Q: The target is a bacterial putative restriction endonuclease domain-containing protein.

Target sequence: MNLTIKDVERLQQNLQEEQHDYQIELQEGHILLMGPSDIESSEIGAQLIFLLKLWVNPRKLGRIFDSSGGFIMPNSDLRAPDVSFVAAARLKRTLRDFAELVPDLVVEIKSKTDRISKLEEKVKLFLELGARVGMLINPDELTVIVYRLHGEVEVLAGEDKLTIVELFPGWEVAISELWPPVFE

Starting nanobody: QVQLQESGGGLVMTGGSLRLSCAVSGRTSGIINLAWFRQAPGKEREFVSGMLPLLDKTYSADSVKDRFTISRDKTKNTVYLQMNSLKPEDTAVYYCAALVSNTITSDFRVEDQSYWGQGTQVTVSS

Structure prediction before any mutation:
């Protein structure tokens, strides 16, 4: 028996009444409960959002979401990528609800508890369902992997430049800018 | 660990009723389903009725759907199986089971269960 979005909404209500803070996804009819992420992956997500918004916002290219935004996929999954982008033409006004669309960019950031192969499967699934670019950020290896249509995969490390010309022509950042700083 | 203790089994005549109880104790956090299974002599263990406590949803196998009802008393941490209109083919050992996971499903598979009770015999005579 498959669980549905209505089951997720009921679960959220029940958990809120008990003051539990879970992140919830619906994956192939199963509900996945996730606790808070480690602060490293959270900090990297915030940094990427900042770097993207510096380019996207003045040019009004679209909307960027953090890990709390829920997207209803064509396969009826409910997924919340760590960072996502939706082009302006596809969502001209925001929603007080889950969005029934696949983001143009989806980003997964490996946390302490994640399995890298599961994140890769998730990113590739987003591409199959309609995303244009997927990214997997691995702080354990200090790498960024960019997945594009037609099986193109790019691995970035060190001072390599991250570009996403399909969505952000002219935008570029060194991947070294993503990693949390050490303060003295 | 989770401990499950069934009670309420016995001998009953065809058409009769019986209520099974399962006391749930120990570390109960993380339990995402509670269910009853049964195993008749020479048969595989099979799903009877189950519930998803976090969703307030219950499920029953087609063969018992109109006759058996699962319920829970949260204050006693006890799960019940009300069995009505019993038939000789309901004769089996009945097991309480719990699944501990971060993934909620409604599949209620034997191989997925984390904890089992010892079982209680139900015998339905003609």
């Amino acid at each position: 028996m498959n669980l549905t979005i209505k089951d997720v909404e009921r679960l959220q209500q029940n958990l809120q009444e008990e003051q539990h803070d879970y992140q919830i996804e619906l994956q192939e009819g199963h509900i996945l409960l996730m606790g808070p992420s480690d602060i490293e992956s959270s900090e990297i997500g915030a940094q990427l959002i900042f770097l993207l918004k510096l380019w996207v916002n003045p040019r009004k290219l679209g909307r960027i979401f953090d890990s709390s935004g829920g997207f209803i996929m064509p396969n009826s999954d409910l997924r919340a990528p760590d960072v996502s982008f939706v082009a302006a033409a596809r969502l001209k006004r925001t929603l007080r609800d889950f969005a029934e669309l696949v983001p143009d960019l989806v980003v997964e950031i490996k946390s302490k508890t994640d399995r890298i192969s599961k994140l890769e499967e998730k990113v590739k699934l987003f591409l199959e369902l309609g995303a244009r670019v997927g990214m997997l950020i691995n702080p354990d290896e200090l790498t960024v992997i960019v997945y594009r249509l037609h099986g193109e995969v790019e691995v970035l490390a060190g001072e390599d430049k991250l570009t996403i010309v399909e969505l952000f022509p002219g935008w570029e950042v060194a991947i070294s800018e993503l990693w949390p700083p050490v303060f003295e | 660990q989770v401990q499950l203790q069934e009670s309420g089994g016995g001998l009953v005549m065809t058409g009769g009723s019986l209520r099974l109880s399962c006391a749930v104790s120990g570390r109960t956090s993380g339990i995402i389903n509670l269910a009853w299974f049964r195993q008749a002599p020479g048969k595989e263990r099979e799903f009877v009725s189950g519930m998803l406590p976090l969703l307030d949803k219950t499920y029953s196998a087609d063969s018992v759907k109109d006759r058996f009802t699962i319920s829970r008393d949260k204050t006693k941490n006890t799960v019940y199986l009300q069995m009505n209109s019993l038939k000789p083919e309901d004769t089996a050992v009945y097991y309480c089971a719990a699944l501990v996971s971060n993934t909620i499903t409604s599949d209620f598979r034997v191989e997925d269960q984390s904890y089992w009770g010892q079982g209680t015999q139900v015998t339905v005579s003609s």

A: Every structure and outcome here is computed, with no experimental measurement behind it.

Q: Numbering each chain sequentially, the first mutant changes binder leucine 54 to isoleucine and tyrosine 59 to phenylalanine. Leu54 touches target Leu11 and hydrogen-bonds through its backbone to Asn14; Tyr59 rests on target Met1. Upgrade or downgrade?

A: A predicted downgrade. Those contacts survive and Ile54 also packs against Asn14, so the contacts don't explain the drop.

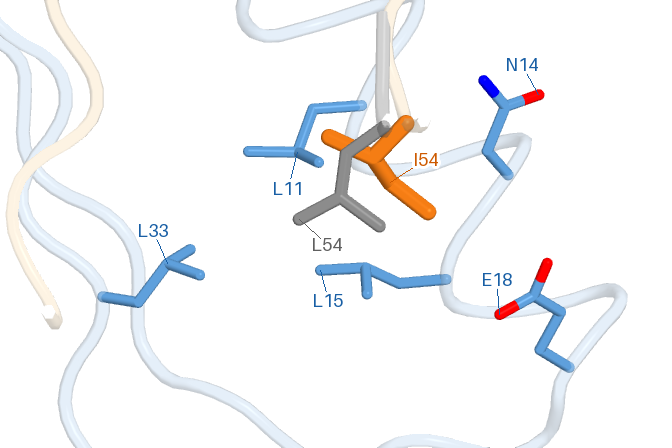
Leucine 54 to isoleucine beside target Leu11 and Asn14, with the old side chain gray, the new one orange and target residues blue. The close-ups each come from a single predicted structure, whose polar contacts are dashed; the description keeps to bonds found in a majority of the models.

Q: Binder Lys57 forms a salt bridge with target Asp7. Ile104 contacts target Leu3, Leu11, Ile31 and Leu33. Can I order lysine 57 to tyrosine with isoleucine 104 to valine without losing binding?

A: Yes, predicted binding holds about steady, and the parent sequence stays. Tyr57 hydrogen-bonds to Asp7 and lies against it and Arg10. This may offset what goes: Val104 misses Leu11, and binder positions 56 and 57 lose their salt bridges.

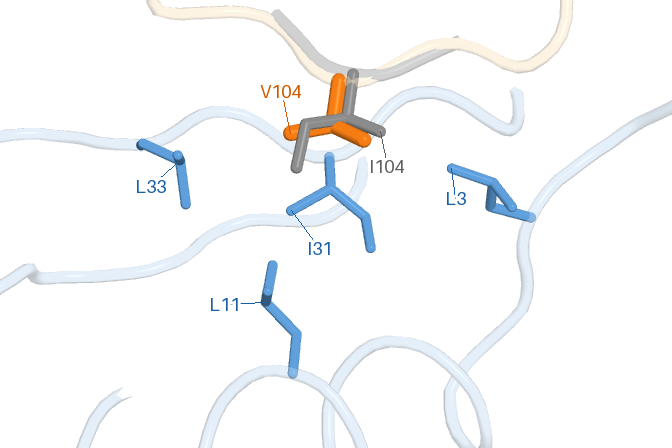
Isoleucine 104 to valine among target Leu3, Leu11, Ile31 and Leu33.

Q: Binder Asn102 and Ile104 make backbone-to-backbone hydrogen bonds with target Leu33 and Ile31, respectively. Is asparagine 102 to serine with isoleucine 104 to glutamate favourable?

A: No, it is predicted to be highly unfavourable, and no reliable bound arrangement emerges. Burying a carboxylate in the hydrophobic patch around Ile104 is probably costly, though the serine may contribute.

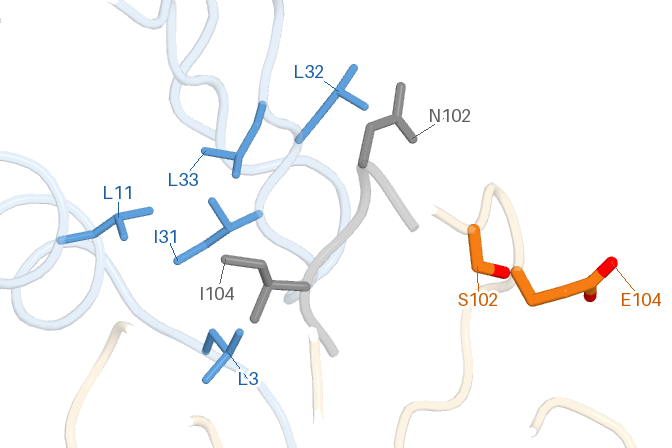
Isoleucine 104 to glutamate and asparagine 102 to serine, overlaid on the parent's pose near target Ile31 and Leu33.

Q: Binder Leu55 touches target Leu3, Asp7 and Leu11, with a backbone hydrogen bond to Arg10. Thr105 leans on target His30. Suppose leucine 55 to methionine and threonine 105 to proline were present. Would this be a poorer binder?

A: Yes, a poorer one in the prediction. Met55 reaches Ile31 but lacks the Arg10 bond, Pro105 only grazes Leu3 and His30, and binder Ile104 loses Leu11 and Leu33. Proline may distort this stretch of CDR3, but neither change is isolated.

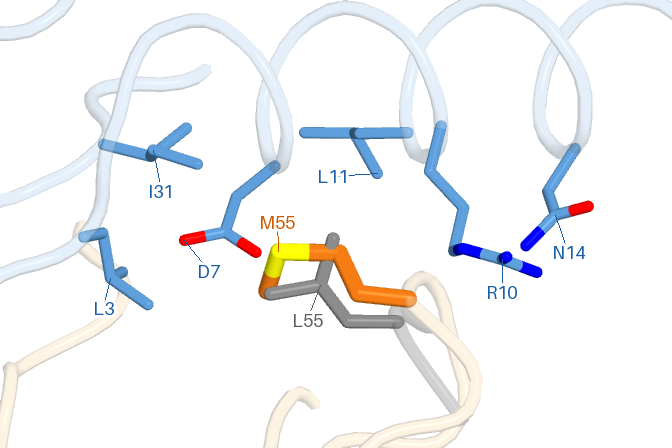
Leucine 55 to methionine near target Leu3, Asp7, Leu11 and Ile31.

Q: Binder Ser106 touches target Met1 and hydrogen-bonds to its backbone, while Leu55 lies against target Leu3, Asp7 and Leu11. What's the effect of leucine 55 to arginine with serine 106 to arginine?

A: Negative, and strongly so: the prediction finds no convincing way to bind. Two long, charged side chains probably suit these largely nonpolar surroundings badly, and Arg55 would sit near the target's positive Arg10.

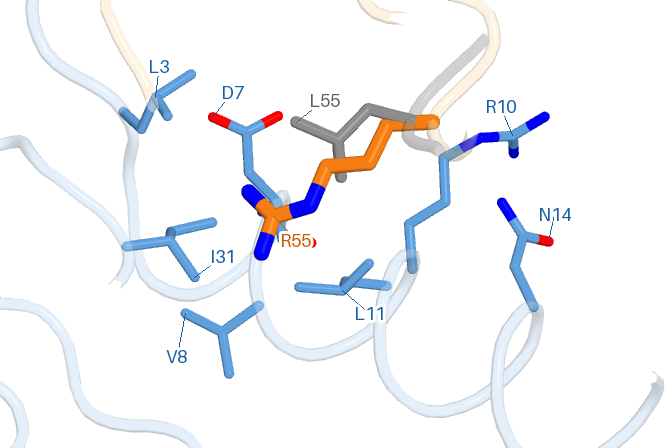
Leucine 55 to arginine, overlaid on the parent's pose near target Leu3, Arg10 and Leu11.

Q: Is lysine 57 to asparagine alone, replacing the binder's salt-bridge partner for target Asp7, an upgrade or a downgrade?

A: Neither; a predicted sideways move, so the parent sequence stays. Asn57 hydrogen-bonds to target Asp7 and Arg10, while binder Asp56 loses its salt bridge to Arg10. As with tyrosine, neutral hydrogen bonding seems able to stand in for the charge.

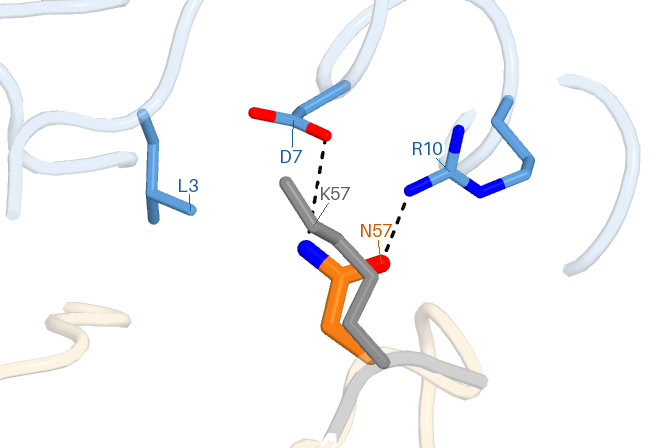
Lysine 57 to asparagine beside target Asp7 and Arg10.

Q: Binder Leu54 and Leu55 both touch target Leu11, and Leu55 also meets Leu3 and Asp7. Can I order leucine 54 to tyrosine with leucine 55 to valine without losing binding?

A: Yes, binding is expected to improve, and this becomes the parent sequence. Tyr54 extends along the target helix to Leu15 and hydrogen-bonds to Glu18, while Val55 keeps Asp7 and Leu11. A ring covering leucines with a polar tip at Glu18 plausibly helps, though the changes arrive together.

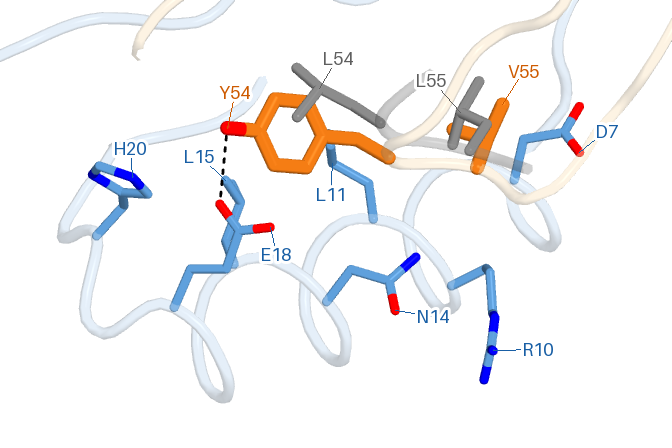
Leucine 54 to tyrosine and leucine 55 to valine along target Asp7, Leu11, Leu15 and Glu18.

Q: Binder Tyr54 now hydrogen-bonds to target Glu18, and Ser106 to the backbone of target Met1. Is tyrosine 54 to phenylalanine with serine 106 to valine favourable?

A: No, predicted binding falls sharply. Phe54 still covers Leu11 and Leu15, and Val106 touches Met1 and Leu3, but both of those hydrogen bonds vanish. The missing hydroxyls are the likely cause, in unknown proportions.

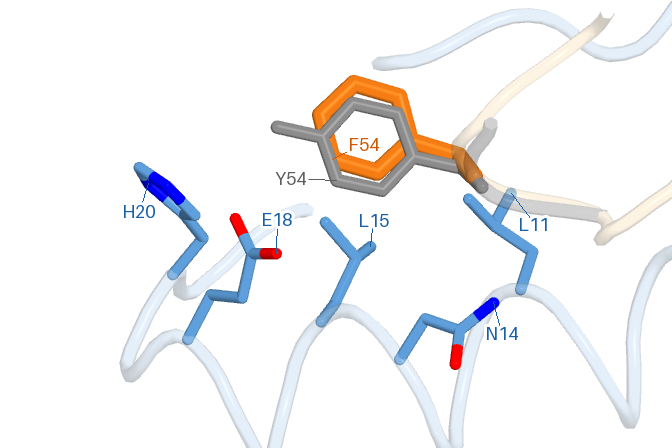
Tyrosine 54 to phenylalanine near target Leu11, Leu15 and Glu18.

Q: Binder Asp56 packs against target Arg10, forms a salt bridge with it and hydrogen-bonds to Asn14. Suppose aspartate 56 to glutamate were present. Would this be a poorer binder?

A: No, a better one by prediction, and it is the new parent sequence. Glu56 makes the same contacts, while binder Tyr54 gains packing on Asn14 and Ile104 loses Leu11. The extra length may let the loop settle more comfortably, but the contacts give no clear explanation.

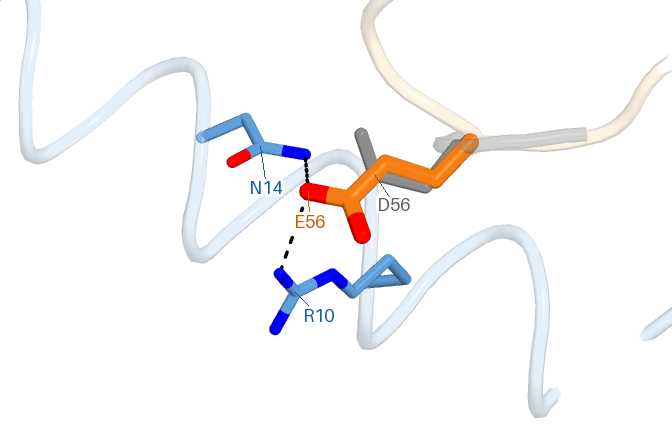
Aspartate 56 to glutamate beside target Arg10 and Asn14.

Q: In the binder's CDR1, neither Gly30 nor Asn33 touches the target consistently. What's the effect of glycine 30 to leucine with asparagine 33 to glutamine?

A: Positive, as modelled, and both changes join the parent sequence. Leu30 packs against target Tyr22, while Gln33 makes no lasting contact and binder Ile104 loses Leu3. The added hydrophobic contact may explain the gain, though an indirect effect of Gln33 remains possible.

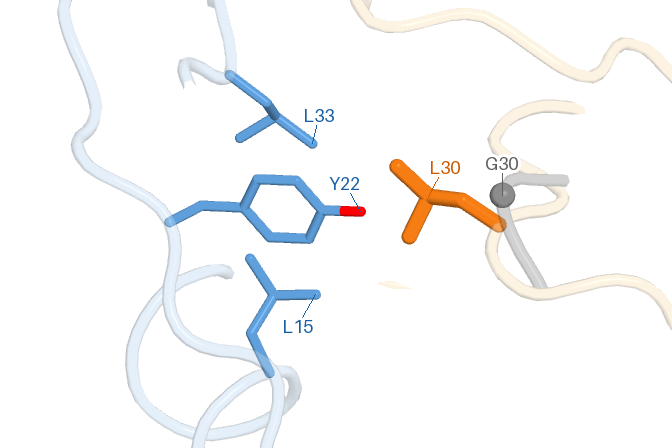
Glycine 30 to leucine near target Leu15, Tyr22 and Leu33.

Q: Binder Tyr54 spans target Leu11, Asn14, Leu15 and Glu18, and Val55 touches Asp7 and Leu11. Is tyrosine 54 to leucine with valine 55 to leucine an upgrade or a downgrade?

A: A computed downgrade. Leu55 regains target Leu3 and its backbone bond to Arg10, but Leu54 reaches neither Leu15 nor Glu18, and binder Glu56 loses its Arg10 packing and Asn14 bond. Reduced coverage of the helix probably outweighs the gains.

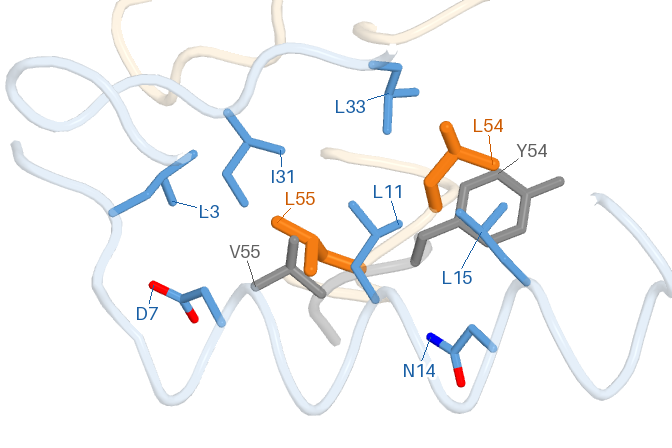
Tyrosine 54 to leucine and valine 55 to leucine near target Leu3, Asp7, Leu11 and Leu15.

Q: Binder Pro53 only brushes target Asn14, next to Tyr54 with its bond to Glu18. Can I order proline 53 to phenylalanine with tyrosine 54 to tryptophan without losing binding?

A: No, predicted binding drops. Phe53 hardly engages the target. Trp54 covers the same helix residues and adds His20, but lacks the Glu18 hydrogen bond and tyrosine's backbone bond to Leu11. Extra surface apparently fails to compensate, although removing proline could also unsettle the loop.

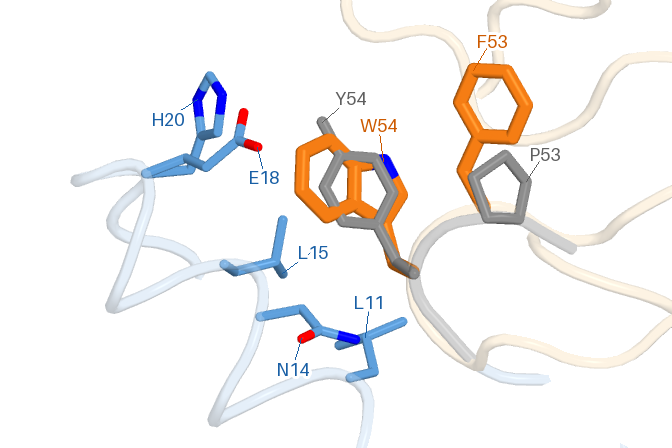
Tyrosine 54 to tryptophan and proline 53 to phenylalanine near target Asn14, Glu18 and His20.

Q: Is tyrosine 54 to arginine favourable, replacing the binder ring that lies over target Leu11 and Leu15 and bonds to Glu18?

A: No, it is predicted to be unfavourable. Arg54 touches both leucines and forms a salt bridge with Glu18, but loses the Asn14 packing and the backbone bond to Leu11. Binder Leu30 also leaves Tyr22. Reaching Glu18 seems insufficient without the fit of a flat, rigid ring.

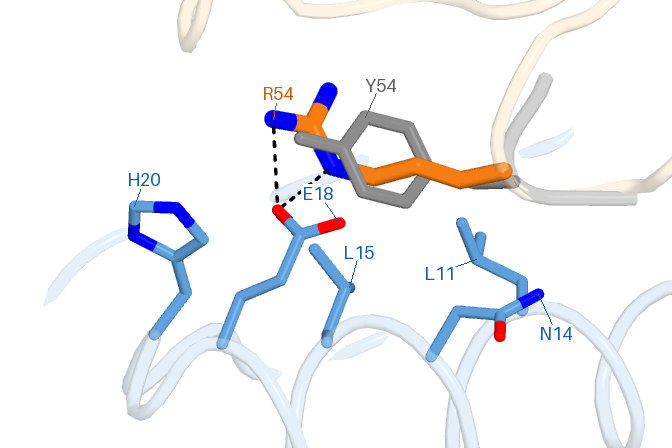
Tyrosine 54 to arginine beside target Leu11, Leu15 and Glu18.

Q: In the current parent sequence, Glu56 rests against target Arg10 and hydrogen-bonds to Asn14. Suppose glutamate 56 to phenylalanine were present. Would this be a poorer binder?

A: Yes, a much poorer one, as computed. Phe56 merely packs on Asn14, losing the hydrogen bond and the Arg10 contact. This polar spot seems to want an acidic hydrogen-bond acceptor, which both aspartate and glutamate supply.

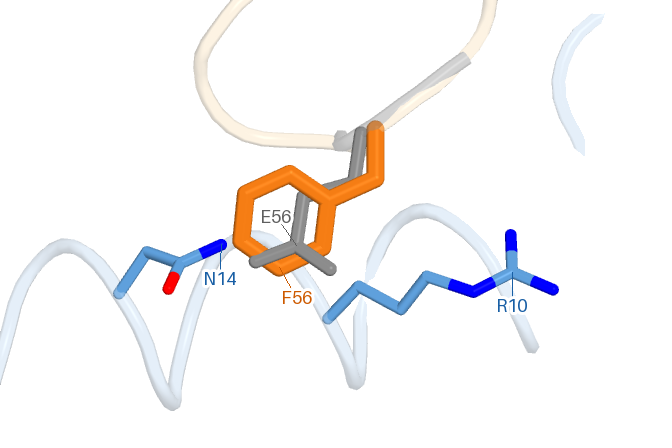
Glutamate 56 to phenylalanine beside target Arg10 and Asn14.

Q: What's the effect, of tyrosine 54 to leucine alone, replacing the binder residue that stretches from target Leu11 to Glu18?

A: Negative, in the prediction. Leu54 keeps only Leu11 packing and the backbone bond to Asn14. With Val55 unchanged, this shows that tyrosine itself matters, probably by combining wider helix coverage with the Glu18 bond.

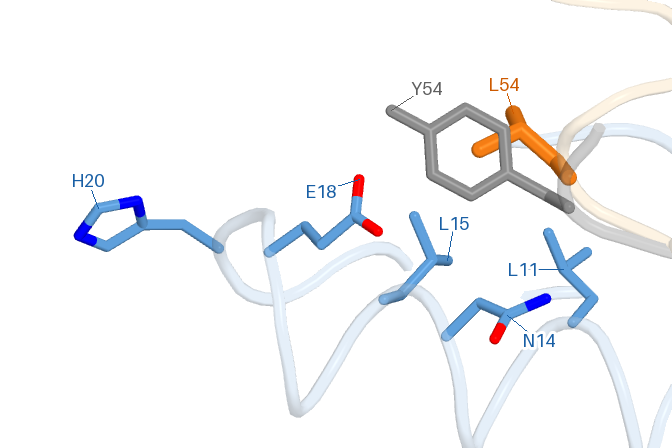
Tyrosine 54 to leucine near target Leu11, Asn14, Leu15 and Glu18.

Q: Binder Tyr54 and Val55 both cover target Leu11, with Val55 also against Asp7. Is tyrosine 54 to asparagine with valine 55 to glutamate an upgrade or a downgrade?

A: A large predicted downgrade, with no trustworthy placement on the target. Together the changes probably strip Leu11 of its nonpolar partners and put a negative charge beside Asp7.

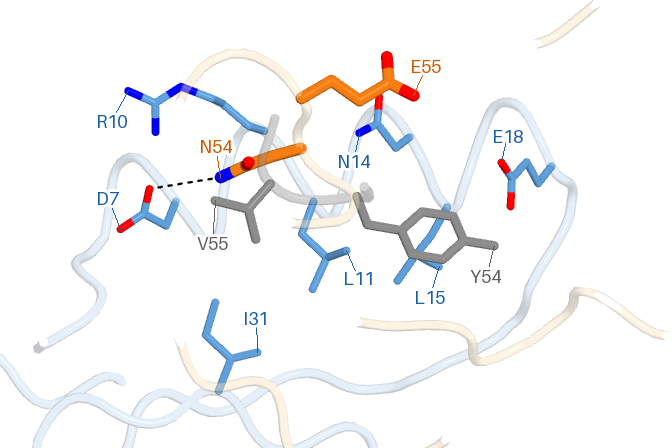
Tyrosine 54 to asparagine and valine 55 to glutamate, overlaid on the parent's pose near target Asp7, Leu11 and Glu18.

Q: Which design comes out best overall?

A: The parent sequence carrying glycine 30 to leucine, asparagine 33 to glutamine, leucine 54 to tyrosine, leucine 55 to valine and aspartate 56 to glutamate. It is predicted to bind far better than the start, with a confidently modelled interface.

Final sequence: QVQLQESGGGLVMTGGSLRLSCAVSGRTSLIIQLAWFRQAPGKEREFVSGMLPYVEKTYSADSVKDRFTISRDKTKNTVYLQMNSLKPEDTAVYYCAALVSNTITSDFRVEDQSYWGQGTQVTVSS

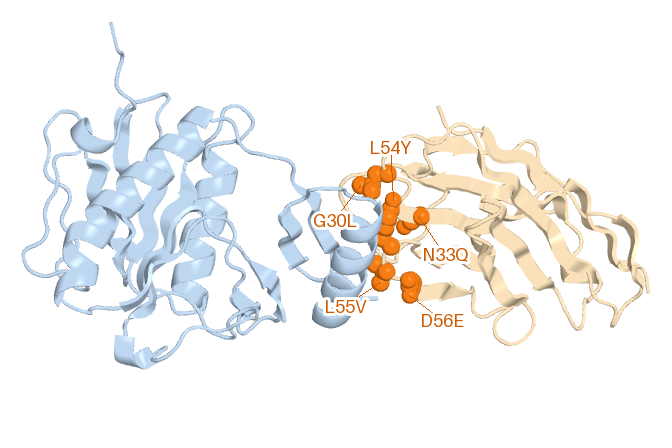
The whole final complex, with the target pale blue, the binder pale orange and side chains that differ from the start as orange spheres.

Q: What does this target want from a binder?

A: Along the target helix, the predictions favor a CDR2 with tyrosine at 54, covering Leu11 and Leu15 and bonding to Glu18, and a compact nonpolar residue at 55. They favor glutamate at 56, facing Arg10 and Asn14. Position 57 is more forgiving, apparently needing only a polar partner for Asp7.

In the binder's CDR3, they favor keeping the backbone bonds from 102 and 104 to the target strand, a branched hydrophobic residue at 104, Thr105 against His30, and Ser106 bonding to Met1. In CDR1, they favor Leu30 against target Tyr22, seen only alongside Gln33.

They argue against replacing Tyr54 or putting phenylalanine at 56. On the weaker evidence of paired changes, they also discourage charges at 55, 104 or 106, proline at 105, and removing the hydroxyl at 106.